# Antibody variants against Burkholderiaceae HPr

The target was the phosphocarrier protein HPr from Burkholderiaceae, a member of a family of small bacterial proteins that relay phosphoryl groups. The site covered one face of its β-sheet and nearby loops, combining an exposed hydrophobic patch with a polar, arginine-bearing edge.

Target sequence: MAQALIEIGPKWGRYDTARAGEALAGAAGRFQSDIVVVANGRHANAKDAMSVVALRAKCGTRMQILSSGPDEDDALDSLASLLTQR

Starting antibody Fv: VH: EVQLQQSGGELAKPGASVKMSCKSSGYTSPLLAMHWAKQAAGAGLEWIGYILVHFQFTAYNAAFKGKATLAADKSSSTAYMAAAALTSEDSAVYYCARNVNDYIDYWGQGTTLTVSS VL: DVLMTQAPLTLPVSLGDQASISCRSSQALVDSDGISYLEWYLQKPGQSPALLIYKASNLFSGVPDRFSGSGSGTDFTLKISRVEAEDLGVYYCFQSDDEQPTFGGGTKLEIK

Folding the sequences together gives this model.
Amino acid sequence: MAQALIEIGPKWGRYDTARAGEALAGAAGRFQSDIVVVANGRHANAKDAMSVVALRAKCGTRMQILSSGPDEDDALDSLASLLTQR
Amino acid sequence: EVQLQQSGGELAKPGASVKMSCKSSGYTSPLLAMHWAKQAAGAGLEWIGYILVHFQFTAYNAAFKGKATLAADKSSSTAYMAAAALTSEDSAVYYCARNVNDYIDYWGQGTTLTVSS
Amino acid sequence: DVLMTQAPLTLPVSLGDQASISCRSSQALVDSDGISYLEWYLQKPGQSPALLIYKASNLFSGVPDRFSGSGSGTDFTLKISRVEAEDLGVYYCFQSDDEQPTFGGGTKLEIK
């Protein structure tokens, strides 16, 4: 199991919320691992765009990324890089 | 049918510790969040925190940090709540409750903790 | 912290009456898509709480359709169109819209 606490960067926070959810779900969906993100008192399957939108994450939101599976480290690194982009 | 089976009632002396369990029957999911709530006799419900069982990730009500500790065994879908330095104010029924779909849908039967004077 | 205030604290009714229970939050409960993460629970005497309504207005599976939830922002209402004996107990609202979910104080529905 791998995890990281990150702060969402300004590039990600400029997306329309539906597009941000789709982008995260698309990136997460490339990995075999189970991936959950936690923000604003809520948690979501990172591979489910609608659940991600419900988090109301934006630039400056602190988010925990939780990954478990055969590619858990690669999944964590990829999503953390995506979410912290400036 | 979803069932949450909680461990039996506890009688404790002041200053002791207790550990109670909550098992989700037959269900495993990375999304399983087990919430815990306290209800003192004649009182309302008070949220303690939750644990994502699969990841063992915890979040707490600030009022219960240092009092309650949440843990989980993902292989058995069992969540645990421990409480330390018990006082009579900790006497209550403690509930676990399941959240998989962005809301708590099912509750356990409760574990009664009685802290003697 | 979001304070959830329920009214009334005790609601005496006769069987067959309509009942209305209020829950007010100290901050607006709004998700990015306009959904309020607010649930209603009934705790019957001697029982654990049971879910009635989720996301402010959605009736949980198996709950009779005499129950309905409404509201948005800071004001939420649970209605029972015709109270039956099995509806007696304490009703709680619950918000999970922020990092520290909170319960309302409860409303006891009882016979006059």

Every structure and every change in binding described here was a computational prediction, not a measurement. Antibody residues are tagged HC (heavy chain) or LC (light chain) and numbered sequentially along each chain; untagged residues belong to HPr.

In the starting model, HC Phe55 and HC Phe57 of CDR-H2 covered the sheet around Val36, Val38 and Leu66. HC Leu52 lay against His43, HC His54 hydrogen-bonded to Asp34, and the light-chain loops met Arg42 and Arg56. This design served as the first lead, and each mutant was built on and compared with the current lead.

## The arginine edge and the sheet face

Mutant 1 combined HC N99S, LC Y37F and LC D98N, and it ranked better than the start. LC Tyr37 had rested against Arg42, whereas phenylalanine reached Arg56 as well. An aromatic face suits the flat guanidinium group and aliphatic stem of arginine, so this was a plausible source of the gain, though it was not isolated. HC Ser99 gave up a faint contact with His43, and LC Asn98 stayed at the margin. All three mutations were carried forward.

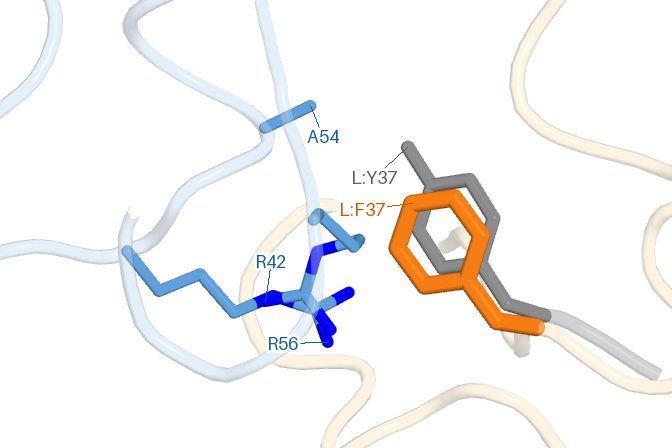
LC Y37F is shown with Arg42, Ala54 and Arg56, with the old side chain gray, the new one orange and target residues blue. Here and below, any dashes link polar atoms that lie close in one sampled model; the text follows the consensus of the predictions, so the two can differ.

Mutant 2, with HC F55A, LC I35R and LC S96F, was strongly disfavored by the calculation. HC Phe55 had spread across Met1, Asp34, Val36 and Leu66 through Ser68, but alanine retained only Leu66. LC Arg35 lacked the backbone hydrogen bond that isoleucine had made to Arg56, and LC Phe96 merely grazed Arg42. The antibody settled into a different position, loosening HC His54 and HC Phe57. Removing so much hydrophobic cover probably contributed.

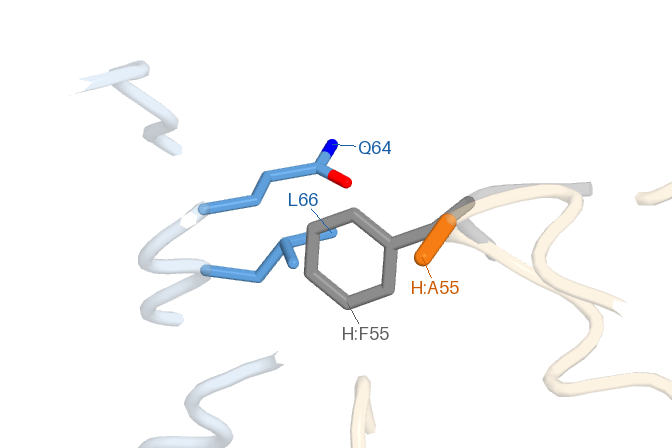
HC F55A is shown with Gln64 and Leu66, with the old binder superposed on the new pose.

HC L52R, HC F55R, LC D33N and LC I35D made up mutant 3, which scored far below the current lead. No reliable binding arrangement emerged, so its new contacts were unknown. Charged arginines had replaced the hydrophobic residues over His43 and the sheet, while LC position 33 lost the charge behind its salt bridge to Arg56. Either change could have been costly.

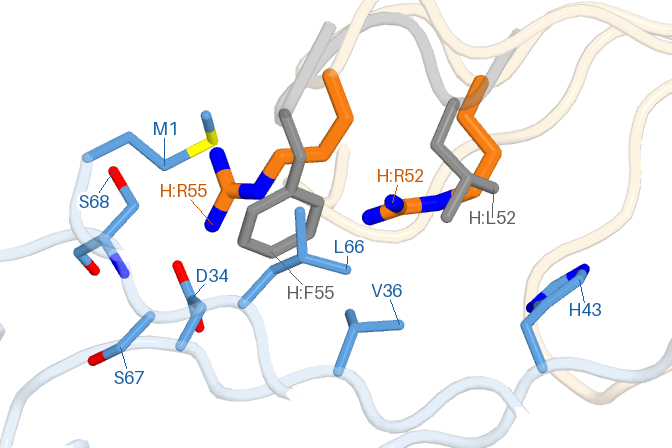
HC F55R and HC L52R are shown with target residues including Asp34, Val36, His43 and Leu66.

Mutant 4 (HC P30Y, HC L52Y and LC S32Q) was also predicted to be very harmful, and it could not be placed on HPr with confidence. In the current lead, HC Pro30 sat against Asp34 and HC Leu52 against His43, while LC Ser32 was peripheral. Bulky tyrosines may have crowded those heavy-chain positions, but no dependable structure supported that inference.

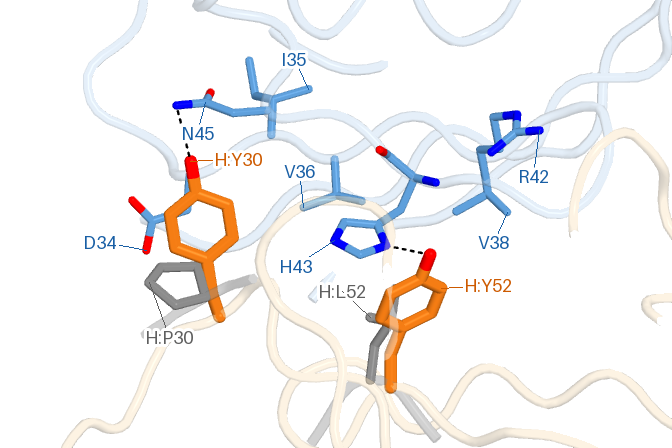
HC L52Y and HC P30Y are shown with target residues including Asp34, Val36, Val38 and His43.

## CDR-L1 and its neighbors around Arg56

In mutant 5, HC L31M, HC L52T, LC S32D and LC D33W were together expected to hurt badly. LC Trp33 exchanged the Arg56 salt bridge for nonpolar contacts with Ala18, Ala49, Met50 and Val53, and LC Asp32 brushed Thr17 and Val53. HC Met31 added Val36, and HC Thr52 still met His43. However, the antibody moved, losing the bond from HC His54 to Asp34 and some sheet contact. The new hydrophobic surface apparently did not repay those losses.

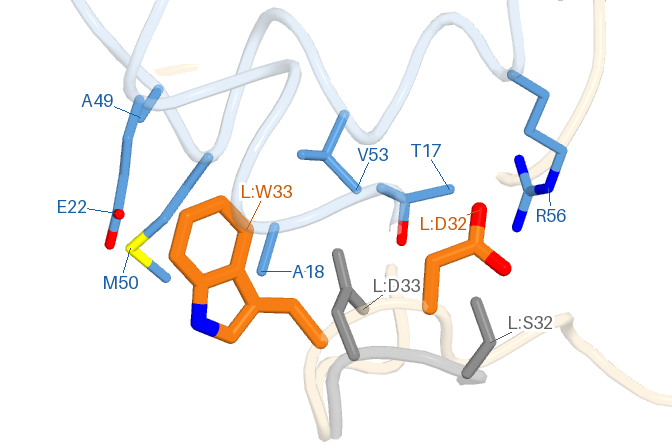
LC D33W and LC S32D are shown with target residues including Thr17, Met50, Val53 and Arg56, with the old binder superposed on the new pose.

Mutant 6 carried LC V30A, LC F37I and LC N98L and ranked far worse. Isoleucine at LC position 37 held neither of the arginines that phenylalanine had touched. LC Ala30 lost valine's backbone hydrogen bond to Arg56, and LC Leu98 made only glancing contacts. The arginine edge was left with less support, suggesting that hydrophobicity alone could not replace the ring's shape and reach.

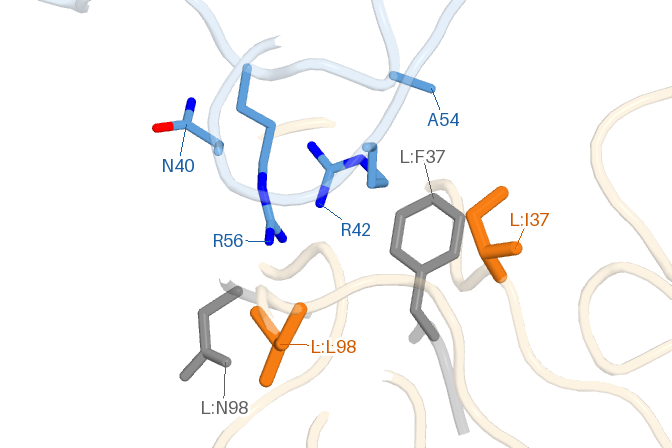
LC F37I and LC N98L are shown with Asn40, Arg42, Ala54 and Arg56.

The calculation favored mutant 7, which brought together LC V30S, LC D31H and LC S32D. LC Asp31 had only skimmed Arg56 in the current lead, whereas histidine lay against it and formed a hydrogen bond. A neutral imidazole can both stack with arginine and accept a hydrogen bond from it. That may have outweighed the loss of the Arg56 contacts at LC position 30 and of a salt bridge from LC Asp97 to Arg42. LC Asp32 had no lasting partner. This mutant became the current lead.

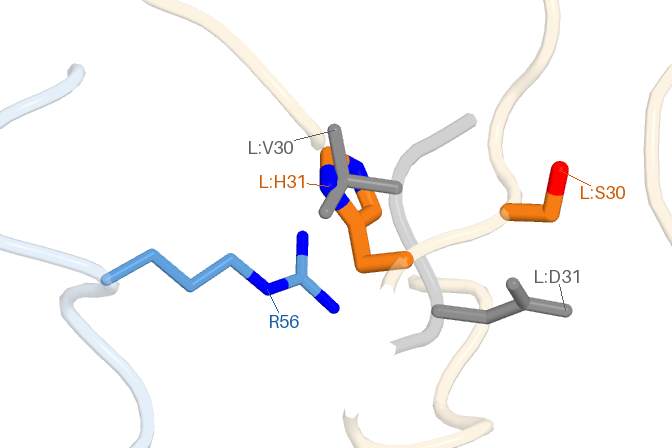
LC D31H and LC V30S are shown with Arg56.

Mutant 8, comprising HC P30H, HC D102T, LC H31W and LC D97R, ranked worse. LC Trp31 touched Asn40 and both arginines but lacked histidine's hydrogen bond. LC Arg97 made a backbone hydrogen bond to Arg42, yet gave up the Arg56 salt bridge and added positive charge to a basic region. LC Phe37 also lost Arg56. HC His30 kept Asp34, and HC Thr102 leaned on Arg42, so the weakened hold on Arg56 seemed the likelier cost.

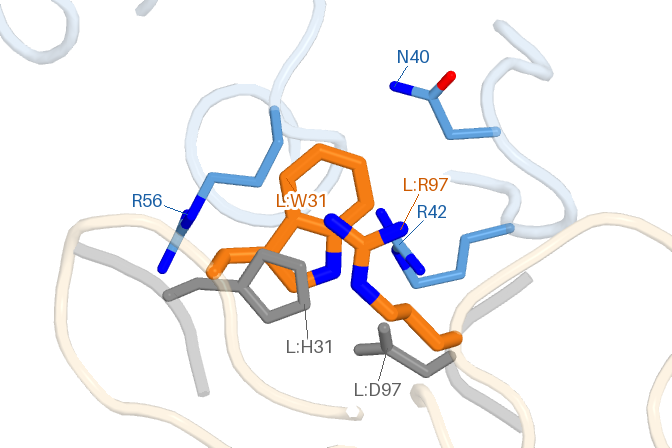
LC H31W and LC D97R are shown with Asn40, Arg42 and Arg56.

## The CDR-H2 aromatics and the rim near Arg42

HC F57L, HC D102M and LC E99G put mutant 9 far below the current lead. HC Leu57 retained phenylalanine's partners, Val38, Gln64 and Leu66, and HC Met102 reached Arg42, Ser51 and Ala54. LC Gly99, however, lost glutamate's contacts with Asn40 and Gly41. HC His54 switched its hydrogen bond from Asp34 to Ser68, and HC Phe55 also left Asp34. Leucine may have filled the patch less well, but the mutations could not be separated.

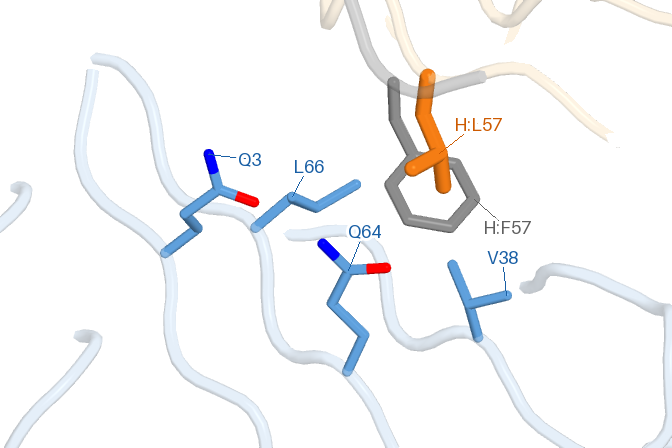
HC F57L is shown with Gln3, Val38, Gln64 and Leu66.

Mutant 10 (HC F55W, HC D102N and LC F37R) was predicted to be harmless, ranking about level with the current lead, and was not retained. HC Trp55 covered the same patch as phenylalanine and also reached Met1. HC Asn102 gained hydrogen bonds to His43. LC Arg37 bonded to the Ala54 backbone but left Arg56 and placed a positive charge beside Arg42. The contacts of HC His54 with Asp34 and LC Glu99 with Gly41 also suffered, so gains and losses may have canceled.

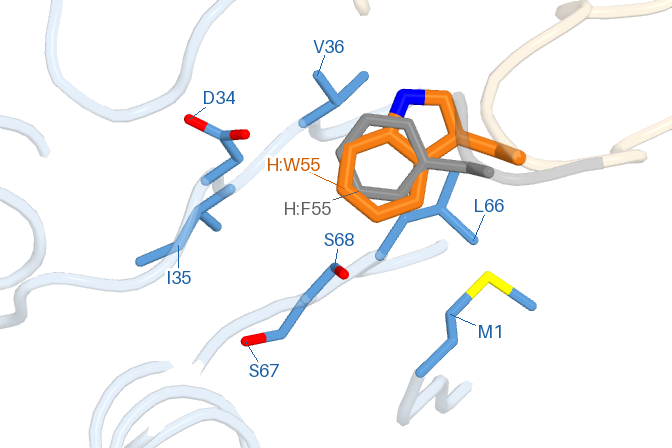
HC F55W is shown with target residues including Met1, Asp34, Val36 and Leu66.

With HC F57A, LC I35R and LC F37Y, mutant 11 ranked much worse. HC Ala57 left Val38 and Gln64 and scarcely reached Leu66, consistent with a need for bulk over the sheet. LC Arg35 again lacked the backbone bond to Arg56, while LC Tyr37 met Arg42 and Ala54 but not Arg56. HC His54 lost its bond to Asp34 too, so both ends of the interface had thinned.

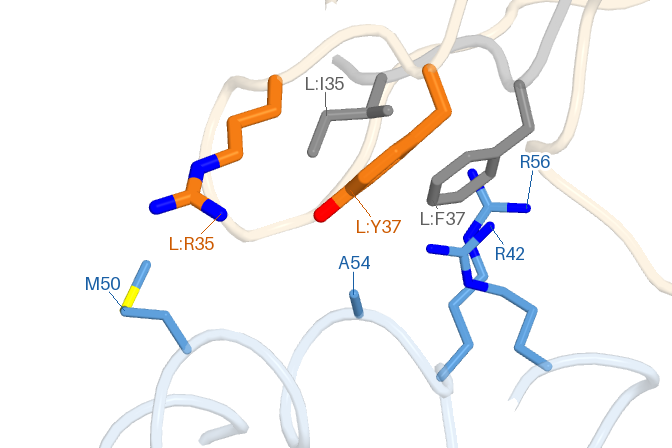
LC F37Y and LC I35R are shown with Arg42, Met50, Ala54 and Arg56.

## The His43 strand and the flanking contacts

Mutant 12 introduced HC L52I, HC V53I, HC N101S and LC Q100N, and the set was predicted to be helpful. HC Ile52 rested against His43 as leucine had, and the other mutated positions made no persistent contact with HPr before or after. The only addition was between HC Leu31 and Ala44. A subtle adjustment of loop shape was possible, but the contacts did not explain the gain. All four mutations entered the current lead.

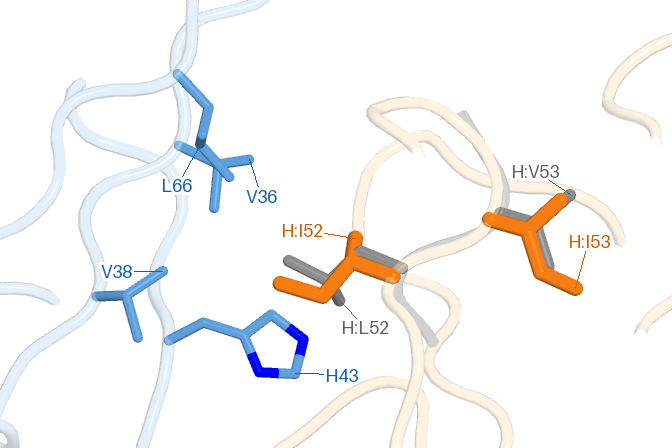
HC L52I and HC V53I are shown with Val36, Val38, His43 and Leu66.

For mutant 13, made with HC A33L, LC D33G and LC F37E, the calculation predicted substantial harm. HC Leu33 made firmer contact with His43, and LC Glu37 formed a salt bridge to Arg42. Meanwhile, Arg56 lost the ring at LC position 37, the salt bridge from LC Asp33 and the backbone bond from LC Ile35. LC Ser96 also lost its backbone bond to Arg42. The new ion pair apparently could not replace that network.

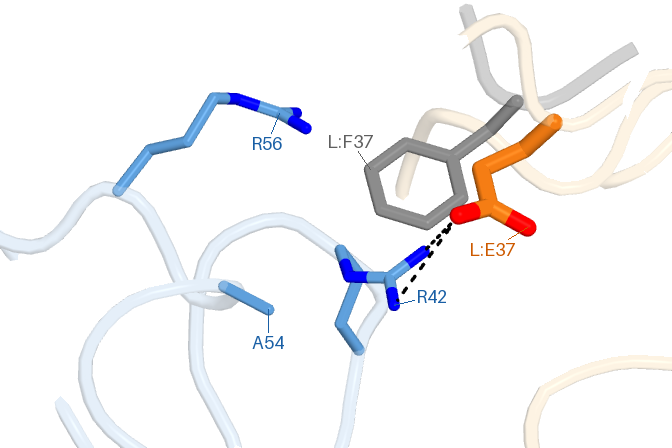
LC F37E is shown with Arg42, Ala54 and Arg56.

Mutant 14 combined HC L31D, HC F55Y and LC F37Y and scored far below the current lead. Both tyrosines kept most of the earlier contacts and added hydrogen bonds, HC Tyr55 to the Ile35 backbone and LC Tyr37 to the Ala54 backbone. HC Tyr55 lost Met1, and HC Asp31 lost Ala44 while keeping His43 and Asn45. These small differences did not account for so large a drop, although stripping water from the new polar groups may have been costly.

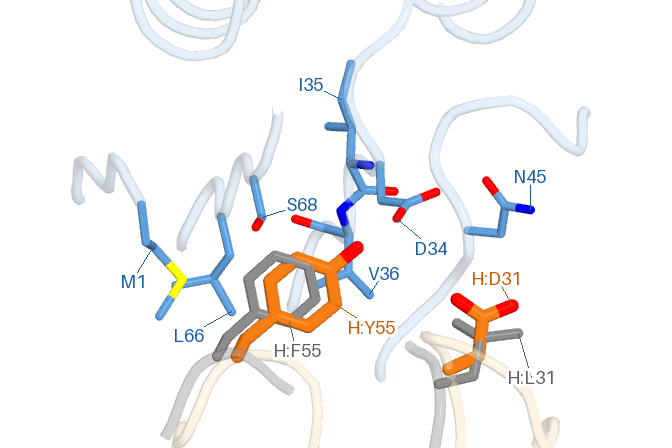
HC F55Y and HC L31D are shown with target residues including Met1, Ile35, Val36 and Asn45.

## The light-chain loops and the far side of the sheet

LC H31K, LC D33W and LC E99I, the mutations of mutant 15, were strongly disfavored. LC Lys31 abandoned Arg56, as might be expected between like charges. LC Trp33 touched Thr17 and Arg56 but could not form the salt bridge, and LC Ile99 only brushed Asn40 and Gly41. A new hydrogen bond from LC Ser30 to Arg56 seemed too little compensation.

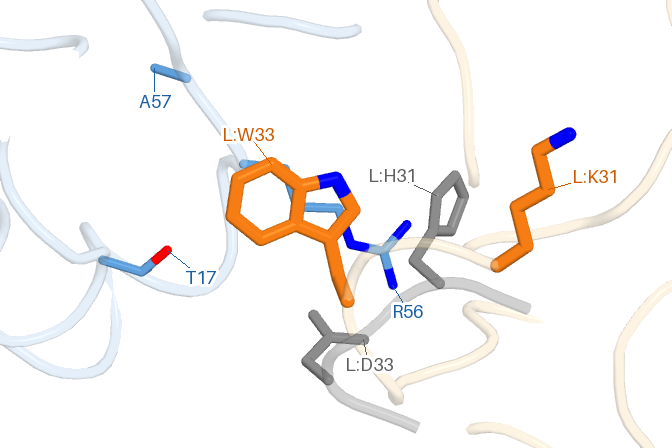
LC D33W and LC H31K are shown with Thr17, Arg56 and Ala57.

Mutant 16, with HC F57P, LC F37M and LC E99D, was expected to hurt severely. HC Pro57 kept only Leu66, LC Met37 traded both arginines for Ala54, and the shorter LC Asp99 hardly reached Asn40 and Gly41. HC Ala33 and HC Tyr50 gained contact with His43, but HC Leu31 lost its backbone bond there and HC His54 again turned to Ser68. Removing a ring from each end of the site probably unsettled the fit.

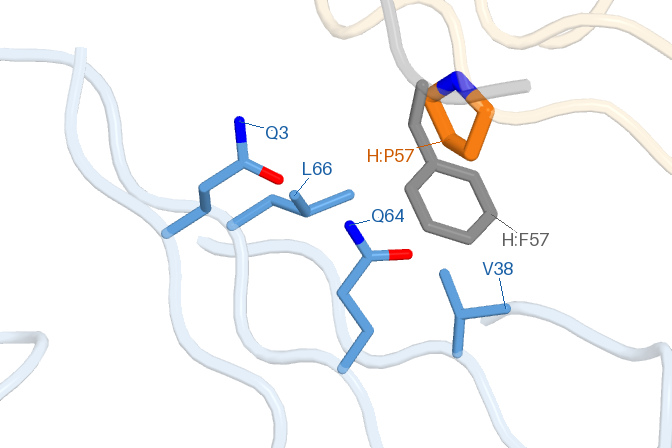
HC F57P is shown with Gln3, Val38, Gln64 and Leu66.

Mutant 17 carried HC S99L, LC L29T and LC F37G and ranked worse. Glycine left only a trace of contact with Arg42 where the ring had met both arginines. Hydrogen bonds from LC His31 to Arg56 and LC Ser96 to Arg42 disappeared, though LC Asp97 regained its Arg42 salt bridge. The other mutated positions were marginal to the interface, so the missing ring was the likeliest cause.

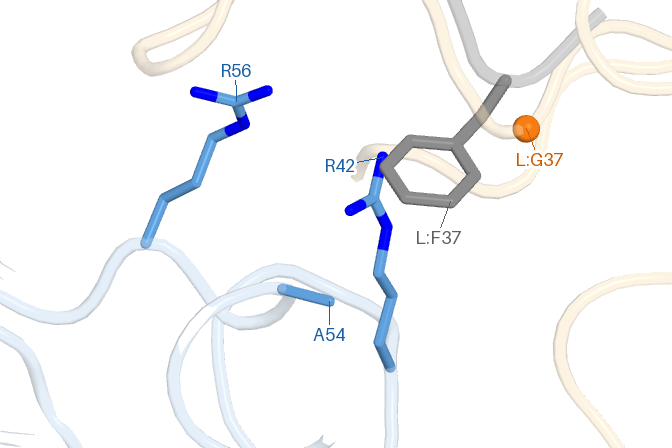
LC F37G is shown with Arg42, Ala54 and Arg56.

## The whole interface

The best design overall was mutant 12, which ranked far better than the start and had a confidently predicted interface. It carried HC L52I, V53I, N99S and N101S, together with LC V30S, D31H, S32D, Y37F, D98N and Q100N.

Final sequence: VH: EVQLQQSGGELAKPGASVKMSCKSSGYTSPLLAMHWAKQAAGAGLEWIGYIIIHFQFTAYNAAFKGKATLAADKSSSTAYMAAAALTSEDSAVYYCARSVSDYIDYWGQGTTLTVSS VL: DVLMTQAPLTLPVSLGDQASISCRSSQALSHDDGISFLEWYLQKPGQSPALLIYKASNLFSGVPDRFSGSGSGTDFTLKISRVEAEDLGVYYCFQSDNENPTFGGGTKLEIK

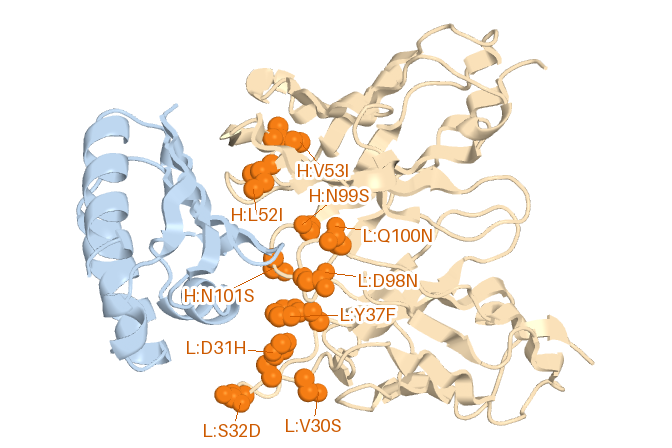
The final complex is shown with HPr pale blue, the antibody pale orange and side chains that differ from the start as orange spheres.

Because mutations always came in groups, the preferences at single positions remained inferences. On the sheet, the predictions favored large aromatics over Val36, Val38 and Leu66: phenylalanine at HC positions 55 and 57, with tryptophan apparently tolerated at 55. Along His43 to Asn45, they favored aliphatic residues, namely HC Ile52 and HC Leu31. HC His54 bonded to Asp34 in the best design, although that bond could be lost without a net penalty.

At the basic edge, the predictions favored surrounding Arg56 with complementary groups: carboxylates from LC Asp33 and LC Asp97, a hydrogen-bonding ring from LC His31, and the backbone of LC Ile35. LC Phe37 spanned both arginines, while LC Glu99 had the length to reach Asn40 and Gly41.

The calculation disfavored mutants that shrank the CDR-H2 aromatics, put charged or polar groups on the hydrophobic positions of the heavy chain, or replaced the partners of Arg56 with positive or bulky side chains. Extra contacts elsewhere did not rescue designs that had given up the sheet face or Arg56.